# A minibinder against a FAS1-like dehydratase domain-containing protein

The starting design is an 89-residue minibinder modelled against a FAS1-like dehydratase domain-containing protein.

Target sequence: MTDALDIDHLRQWIGRSEQATDLVTPQLVKGLRATLFLDIGRPAAGDAAPFTAHWCLGQPVYPMDQLGPDGHPTRGGFLPPVPLPRRMWAGGELQFVDTLEVGDEVTRTSTIGDVTIKQGSTGTLCFVTVNHEITTPRGVAIRDRQDIVYRDVPPPSSATAAPTKPAAAPPAAKHRESHLADPVLLFRYSALTFNGHRIHYDRDYVTKVEGYPGLIVHGPMQAALLVEFAAKLKGSAPKTFSYRGVQPLFDGADFSVNANETATGLDLWTANADGVPTMKATAGW

Starting design: RALIVLDFEGSDKVIAIPVDDVNLEAAVSLEAVDAFDAADDGDGVVTLDEFRKQAEKSPYWPKFSKELNSPIGKSLSPEARLKLTVYWE

A model of the two together, with the target as the first chain:
């Protein structure tokens, strides 16, 4: 059944907002610094938090019986009630106006920015934009845009083995740092973000149910590492940072954080042990 | 699972390239991103014709061409400006 989506109904969600509040604590900042390979130090009131600390704050908390089999919450309500079963996200865009500091009470105000239907080659898609604004006692600190697409379940397809392409040469990087994608690292980030998605910690689930070769390193953690690297190289937080997933990054081997200077700022990327990009980003000042 | 979306400026149409096989997800998504980046001269805006020329070089061209040559794809101007976004489940 492919009834037309009721776009007029779904667009009634535009302008709806919700808020979450939380506190930037020394323990949160220590944990996030440790996880992002930063000097832990002794964070005290007024000290700067890592640039993506807002992803660790005000996360929704649900009882176990409201979680789906993949570990994500099944609850709806804020998002429009799109009658398409697959919900997917891209990377994102961040604007840094000010820094979160230890001791800050922060509020995330999330607003449905747009709901659109587009006709895709494989069927109807519904796009939802969510705009997050993170405020501190000093005003707006971060603007964070999230883009979501909803799609139908695809028809069954024949399994195909695509031809193997010879590996392209990895991109050259002027700046590079490497880390082990350790399952403990993944656990730490899931805990900090209160993210229960089983692909990040449950090896039986991710390999046997999802079919991936290993645990998946969080997209947001890769973005967080890239932002911190950008700020390290330039000596200050970027004003703008956009990022997009390129392919999954798996646990069990080293990955790298890479950057090259451009005329307008930095091109950045994470790469797996073979040097193949897993996330790409751009940062501007 | 991944969905590669080509979104066209000023249009209610998209070209969507699903990658529902997790064994192909990484390779196909990377090739799509590489094709877009190769066609992009740094402003993040690429024409459909420019993207097609790069995508034709990929070993996954049959997967891209299925959607690019769909009725929706054929209805779009070769000069139509697009952005590529990969969505993840």

The binder's last strand lies against target M88, W89 and A90. There, binder Y87 also meets target F127 and D147 to V149, while binder W88 makes a backbone hydrogen bond with target W89 and rests against target G245 to P248. The binder's first helix runs past target V246 and Q247 and forms salt bridges with target R244 and K280. The preceding loop reaches target R86, R151 and Y212, and the first two strands and their connecting loop engage target K118 to T122.

All structures and effects described here come from computational prediction, not measurement. Each mutant is built on and compared with the reference, the best design up to that point.

## E25D

With E25D, predicted binding improves. The shorter acid keeps both the hydrogen bond and the packing against target Y212. Elsewhere, binder S29 gains a hydrogen bond to the backbone of target V246, so the benefit may come from how the neighbouring helix settles. This mutant becomes the reference.

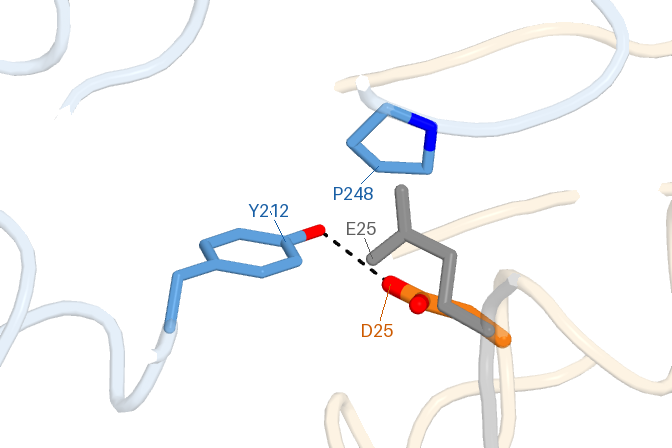
E25D beside target Y212 and P248, with the old side chain gray, the new one orange and target residues blue. These views use one predicted model apiece and draw its polar contacts as dashes; the description keeps to bonds found in a majority of the models.

## S29V

S29V yields a binder expected to grip the target less firmly than the reference. Valine has no hydroxyl to hydrogen-bond with the backbone of target V246, and it only grazes that residue. Losing the bond plausibly explains the decline, although binder Y60 and W88 gain hydrogen bonds of their own. The change is set aside.

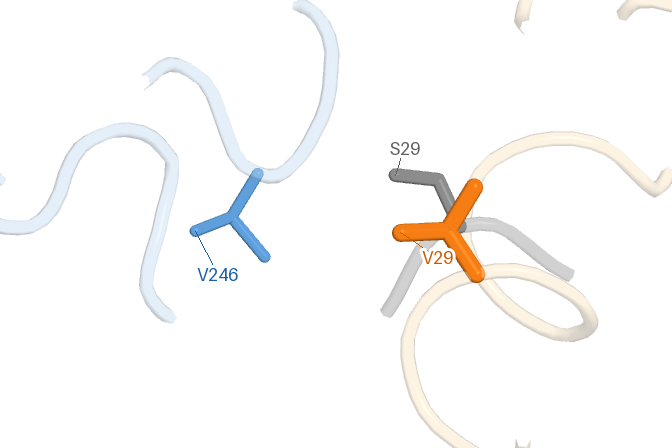
S29V next to target V246.

## V22D

What V22D produces is far weaker predicted binding. The valine rests against target G211 and Y212, whereas the aspartate sits against target Y212 and E210, bringing like charges together. Repulsion in this pose is a likely cause, and binder S29 also loses its bond to target V246. The reference stands.

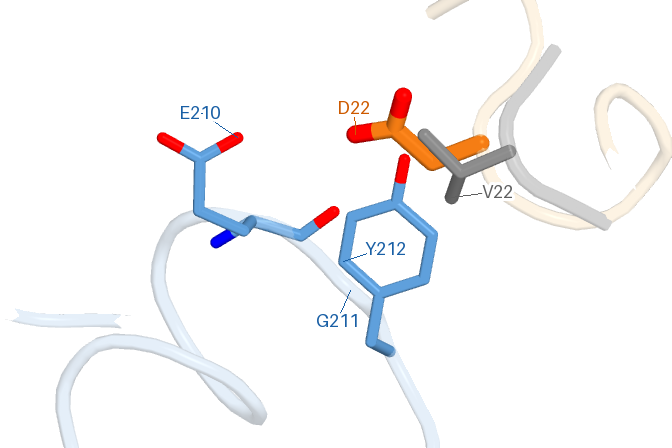
V22D with target E210, G211 and Y212.

## A26Y+L30Y

Think of A26Y+L30Y as a predicted upgrade to binding. Where alanine meets target Q247, binder Y26 reaches target Y212, P248 and F250, whose rings suit an aromatic partner. Binder Y30 keeps the leucine's contacts with target V246 and V276, adds target P277, and makes a backbone hydrogen bond with V246.

Binder W88 gains a hydrogen bond to target G245, while binder D25 and S29 lose their bonds to the target. Broader packing seems to outweigh those losses, though neither tyrosine can be credited alone. Both are carried forward.

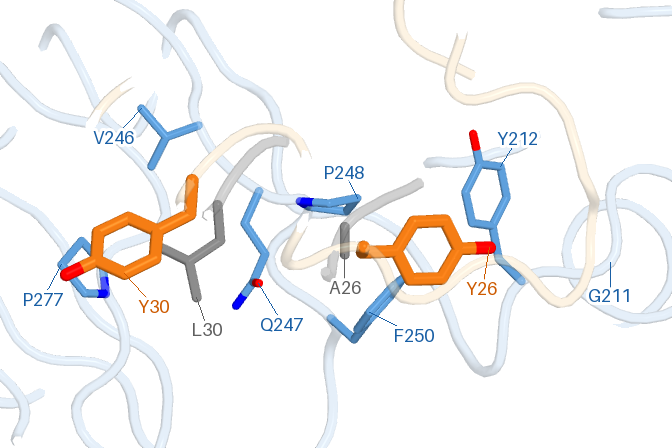
A26Y+L30Y among target Y212, V246, Q247, P248, F250 and P277.

## F8Q+V14I+E31D+W88F

When it comes to F8Q+V14I+E31D+W88F, modelled binding gets much worse. Binder F88 keeps the backbone bond with target W89 but, being smaller and lacking the indole NH, loses contact with target P248 and the hydrogen bond to target G245.

Binder I14 loses a backbone bond with target S121, binder Q8 turns a faint contact with target K118 into a backbone hydrogen bond, and binder D31 gives up a marginal touch on target A167. Binder Y30 also loses its bond with target V246. W88F is a reasonable suspect but is not isolated, and none of the changes is kept.

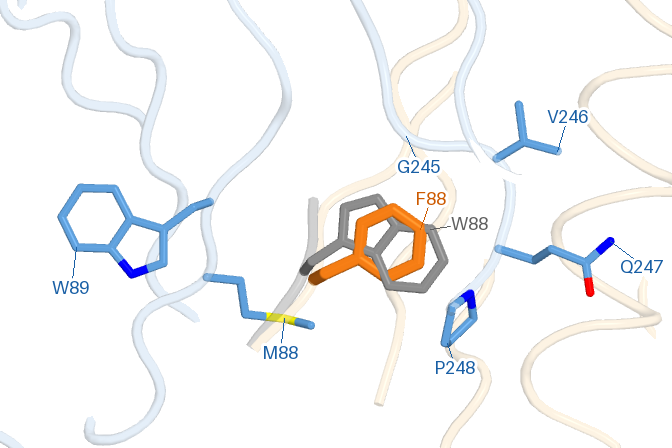
W88F with target M88, W89 and G245 to P248.

## V22D+S29V+D37E+K63L

V22D+S29V+D37E+K63L leaves the binder's predicted hold tighter than the reference's. The longer binder E37 retains the salt bridges with target R244 and K280, and binder L63 brushes target A161, where lysine has no stable contact. Binder D20 gains a salt bridge with target R86, and binder K57 a backbone hydrogen bond to target K165.

V22D and S29V each hurt alone, but their setting now differs. Binder D22 no longer sits against target E210, and binder V29 maintains contact with target V246 while replacing a serine that has already lost its hydrogen bond. This may remove their costs, though the source of the gain remains unresolved. All four changes enter the reference.

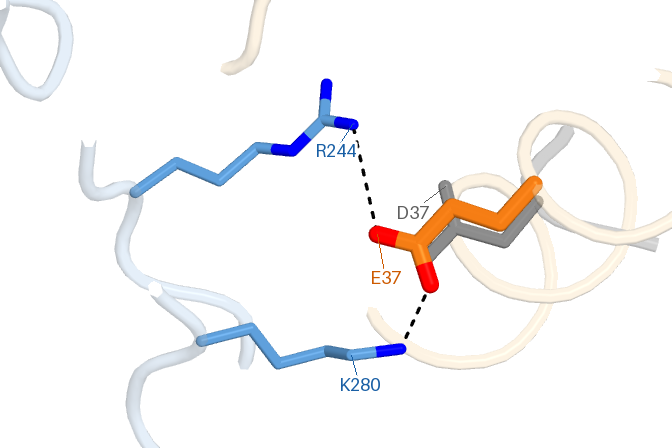
D37E facing target R244 and K280.

## E31S

On the matter of E31S, computed binding is essentially unaffected. The glutamate only skims target A167 and the serine makes no lasting contact, so there appears to be little to lose. The reference keeps E31.

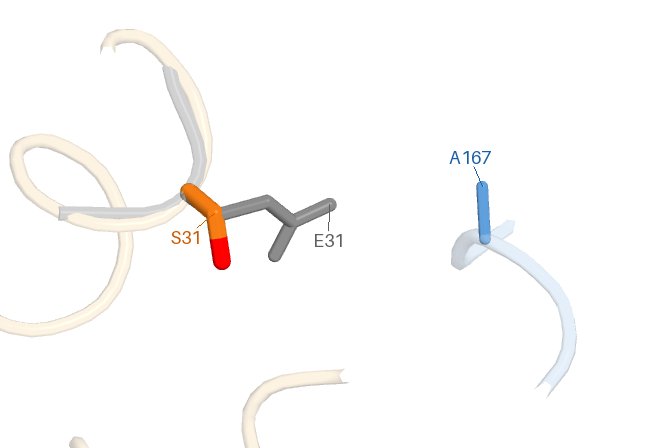
E31S near target A167.

## V29Y+Y87L

V29Y+Y87L yields a binder predicted to grip far less firmly. Binder L87 still meets target M88, A90 and V149 but loses the tyrosine's reach to target W89, F127, D147 and I148, suggesting that leucine covers too little of this broad patch. Binder position 29 also shifts from target V246 to Q247, and binder Y30 loses its packing against V246. Either change could contribute, and both are dropped.

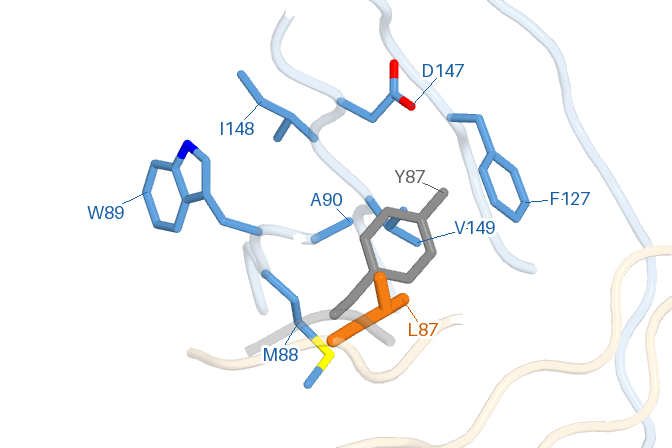
Y87L against target M88 to A90, F127 and D147 to V149.

## D12L+D20Y+I72W+V86H

What D12L+D20Y+I72W+V86H produces is much weaker computed binding. The mutant cannot be placed reliably on the target, so its contacts are unknown. In the reference, binder D12 shares a backbone bond with target Q119, binder D20 bridges target R86 and R151, binder I72 lies against target G120, and binder V86 lightly contacts the region around target A90. Losing the charge at position 20 or adding bulk could be responsible. The reference is retained.

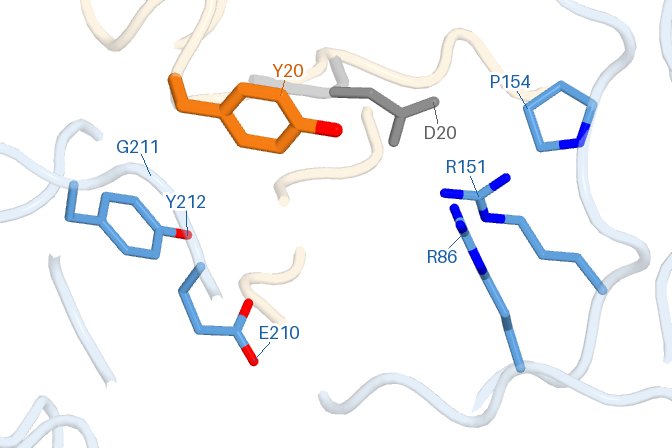
D20Y, with the mutant laid onto the reference's pose, near target R86, R151, P154 and E210 to Y212.

## R1G

Think of R1G as neutral for predicted binding. The hydrogen bond to target Y212 uses the binder's backbone and survives. Glycine removes both the packing and the like-charge approach to target R86, while binder D20 loses its salt bridges with target R86 and R151. These effects may cancel, or each may be small. R1 stays.

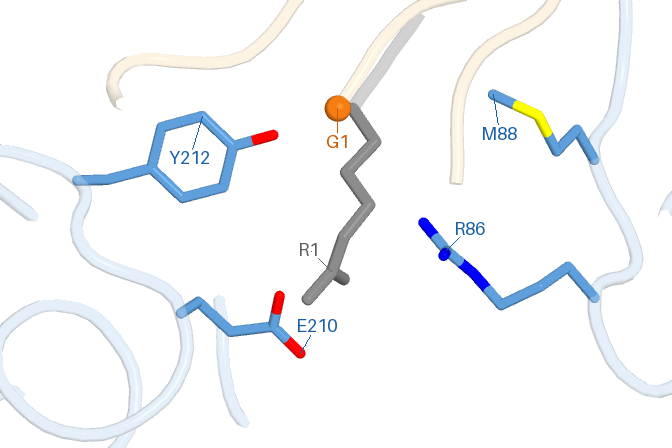
R1G with target R86, M88, E210 and Y212.

## D21N+Y26V+Y60F+E67L

With D21N+Y26V+Y60F+E67L, modelled binding gets worse. Binder V26 contacts target Q247 and P248 but loses the tyrosine's hydrogen bond and packing with target Y212, a plausible source of the decline. Binder L67 loses the glutamate's hydrogen bond to target S121, binder F60 preserves the contacts with target A161 to P163, and binder N21 gains only a glancing touch on target Y212. None is adopted.

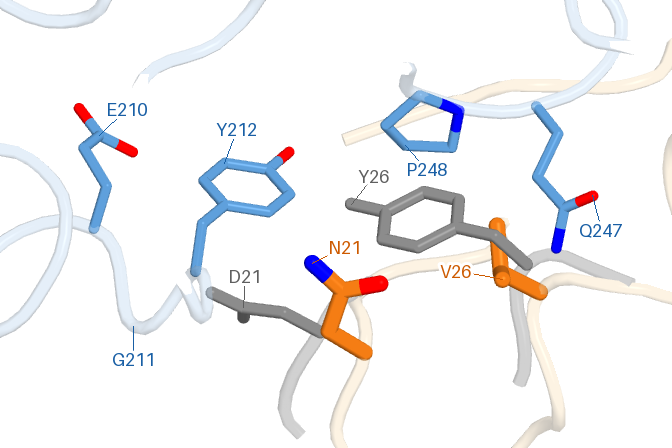
D21N+Y26V near target E210 to Y212, Q247 and P248.

## Y26D+W88F

Y26D+W88F leaves the predicted hold far looser. Binder D26 loses target Y212 and places a charge beside target Q247 and P248. Binder F88 loses contact with those same two residues, along with the hydrogen bond to target G245. Thinning the aromatic cover on this loop from two positions probably accounts for the result, but the shares cannot be separated. The reference is unchanged.

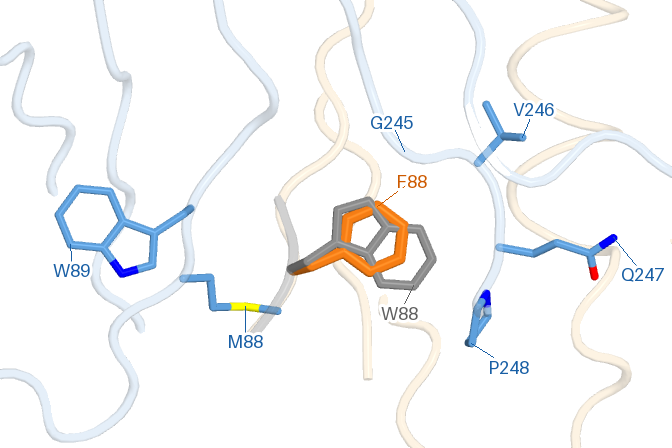
W88F beside target M88, W89 and G245 to P248.

## D12G+Y30A+Y87F+W88F

On the matter of D12G+Y30A+Y87F+W88F, predicted binding suffers. Binder G12 keeps the backbone bond with target Q119, and binder F87 keeps all the tyrosine's partners. Binder A30, however, loses target P277 and the bond with target V246, which it now scarcely reaches. Binder F88 again loses target P248 and the bond to target G245. The contacts point toward positions 30 and 88 without proving either, and the mutant is discarded.

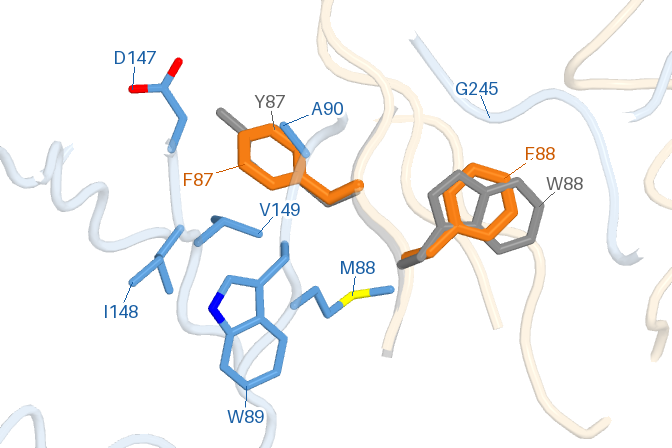
Y87F+W88F with target M88 to A90, D147 to V149 and G245.

## E67L

E67L yields a binder expected to grip about as firmly as the reference. Leucine gives up the hydrogen bond to target S121, and binder E37 loses its salt bridge with target R244, so both seem dispensable here. This also suggests that E67L alone does not explain the decline in the earlier mutant containing Y26V. E67 is retained.

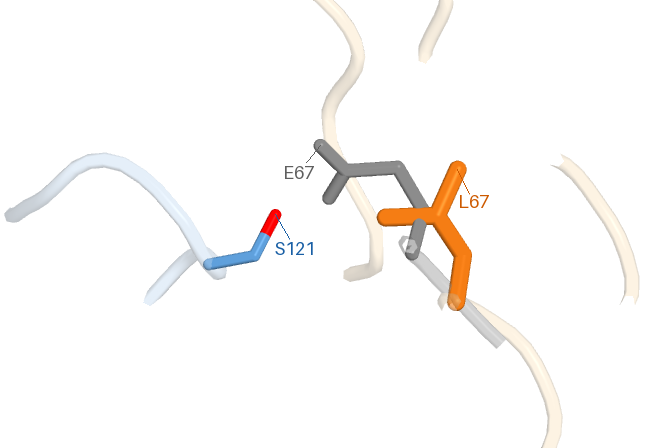
E67L near target S121.

## P59N

What P59N produces is practically unaltered binding in the prediction. Asparagine still lies against target P163 and K165, although the backbone hydrogen bonds with target T164 disappear, as does the bridge from binder E37 to target R244. Precise bonding to this target loop apparently matters little. The reference keeps P59.

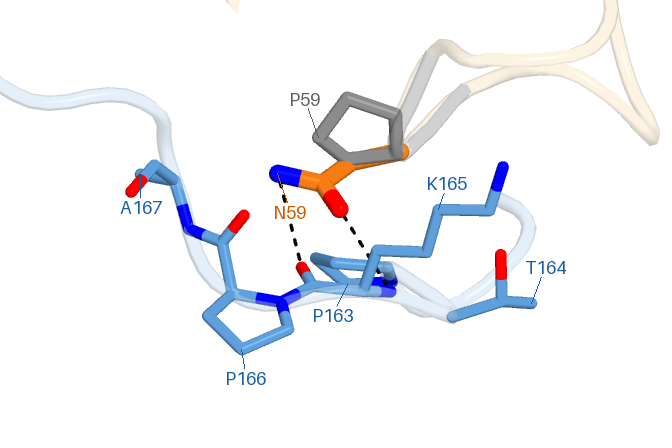
P59N alongside target P163 to A167.

## E31S+L76F

Think of E31S+L76F as a neutral pair for computed binding. Binder S31 loses only a fleeting contact with target A167, and binder position 76 has no stable target contact as either leucine or phenylalanine. Both appear peripheral to the interface, and neither change is carried forward.

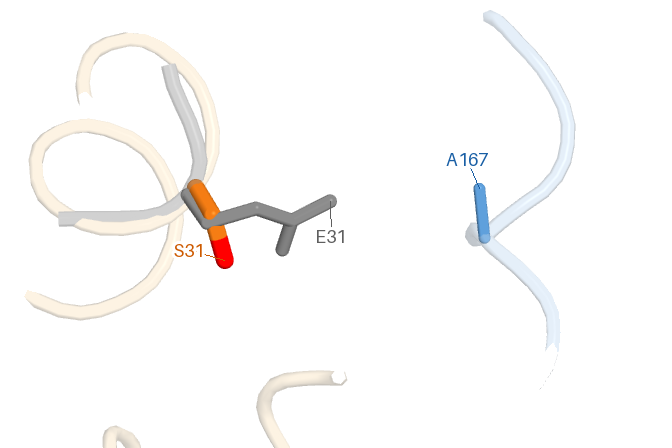
E31S beside target A167.

## The final design and what the target favors

The best design carries V22D+E25D+A26Y+S29V+L30Y+D37E+K63L. It is predicted to bind far better than the starting design, with a confidently modelled interface.

Final design: RALIVLDFEGSDKVIAIPVDDDNLDYAVVYEAVDAFEAADDGDGVVTLDEFRKQAEKSPYWPLFSKELNSPIGKSLSPEARLKLTVYWE

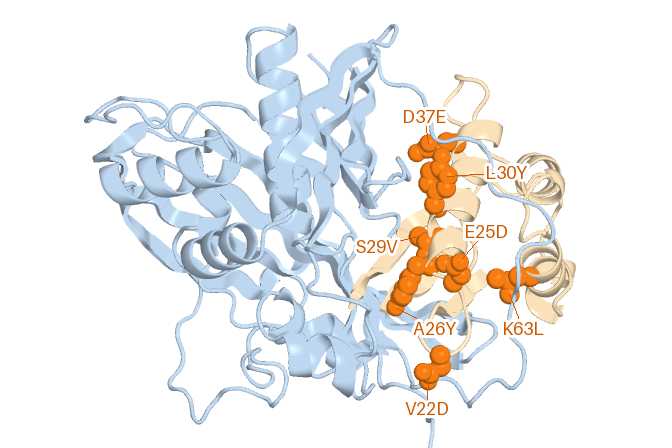
The final complex, with the target pale blue, the binder pale orange and the side chains that differ from the start as orange spheres.

The predictions favor large aromatic side chains at four binder positions. Y87 spans the target strands around M88 and V149, W88 covers target G245 to P248 and donates a hydrogen bond, Y26 links target Y212 and P248, and Y30 meets target V246 and P277. Every mutant that shrinks one of these fares worse, though always with other changes present. Phenylalanine preserves the contacts at position 87 but not at 88.

Around this core, the favored design has acids at binder positions 20 and 37 facing target R86, R151, R244 and K280, although several of those salt bridges can lapse at little predicted cost. Aspartate is favored over glutamate at binder position 25, while positions 1, 31, 59, 67 and 76 tolerate the changes tried.

The predictions argue against pressing an acid against target E210, or removing a hydrogen bond to the backbone of target G245 or V246 without compensation. Such penalties depend on the surroundings, so a change that hurts in one design can be acceptable once its neighbours have changed.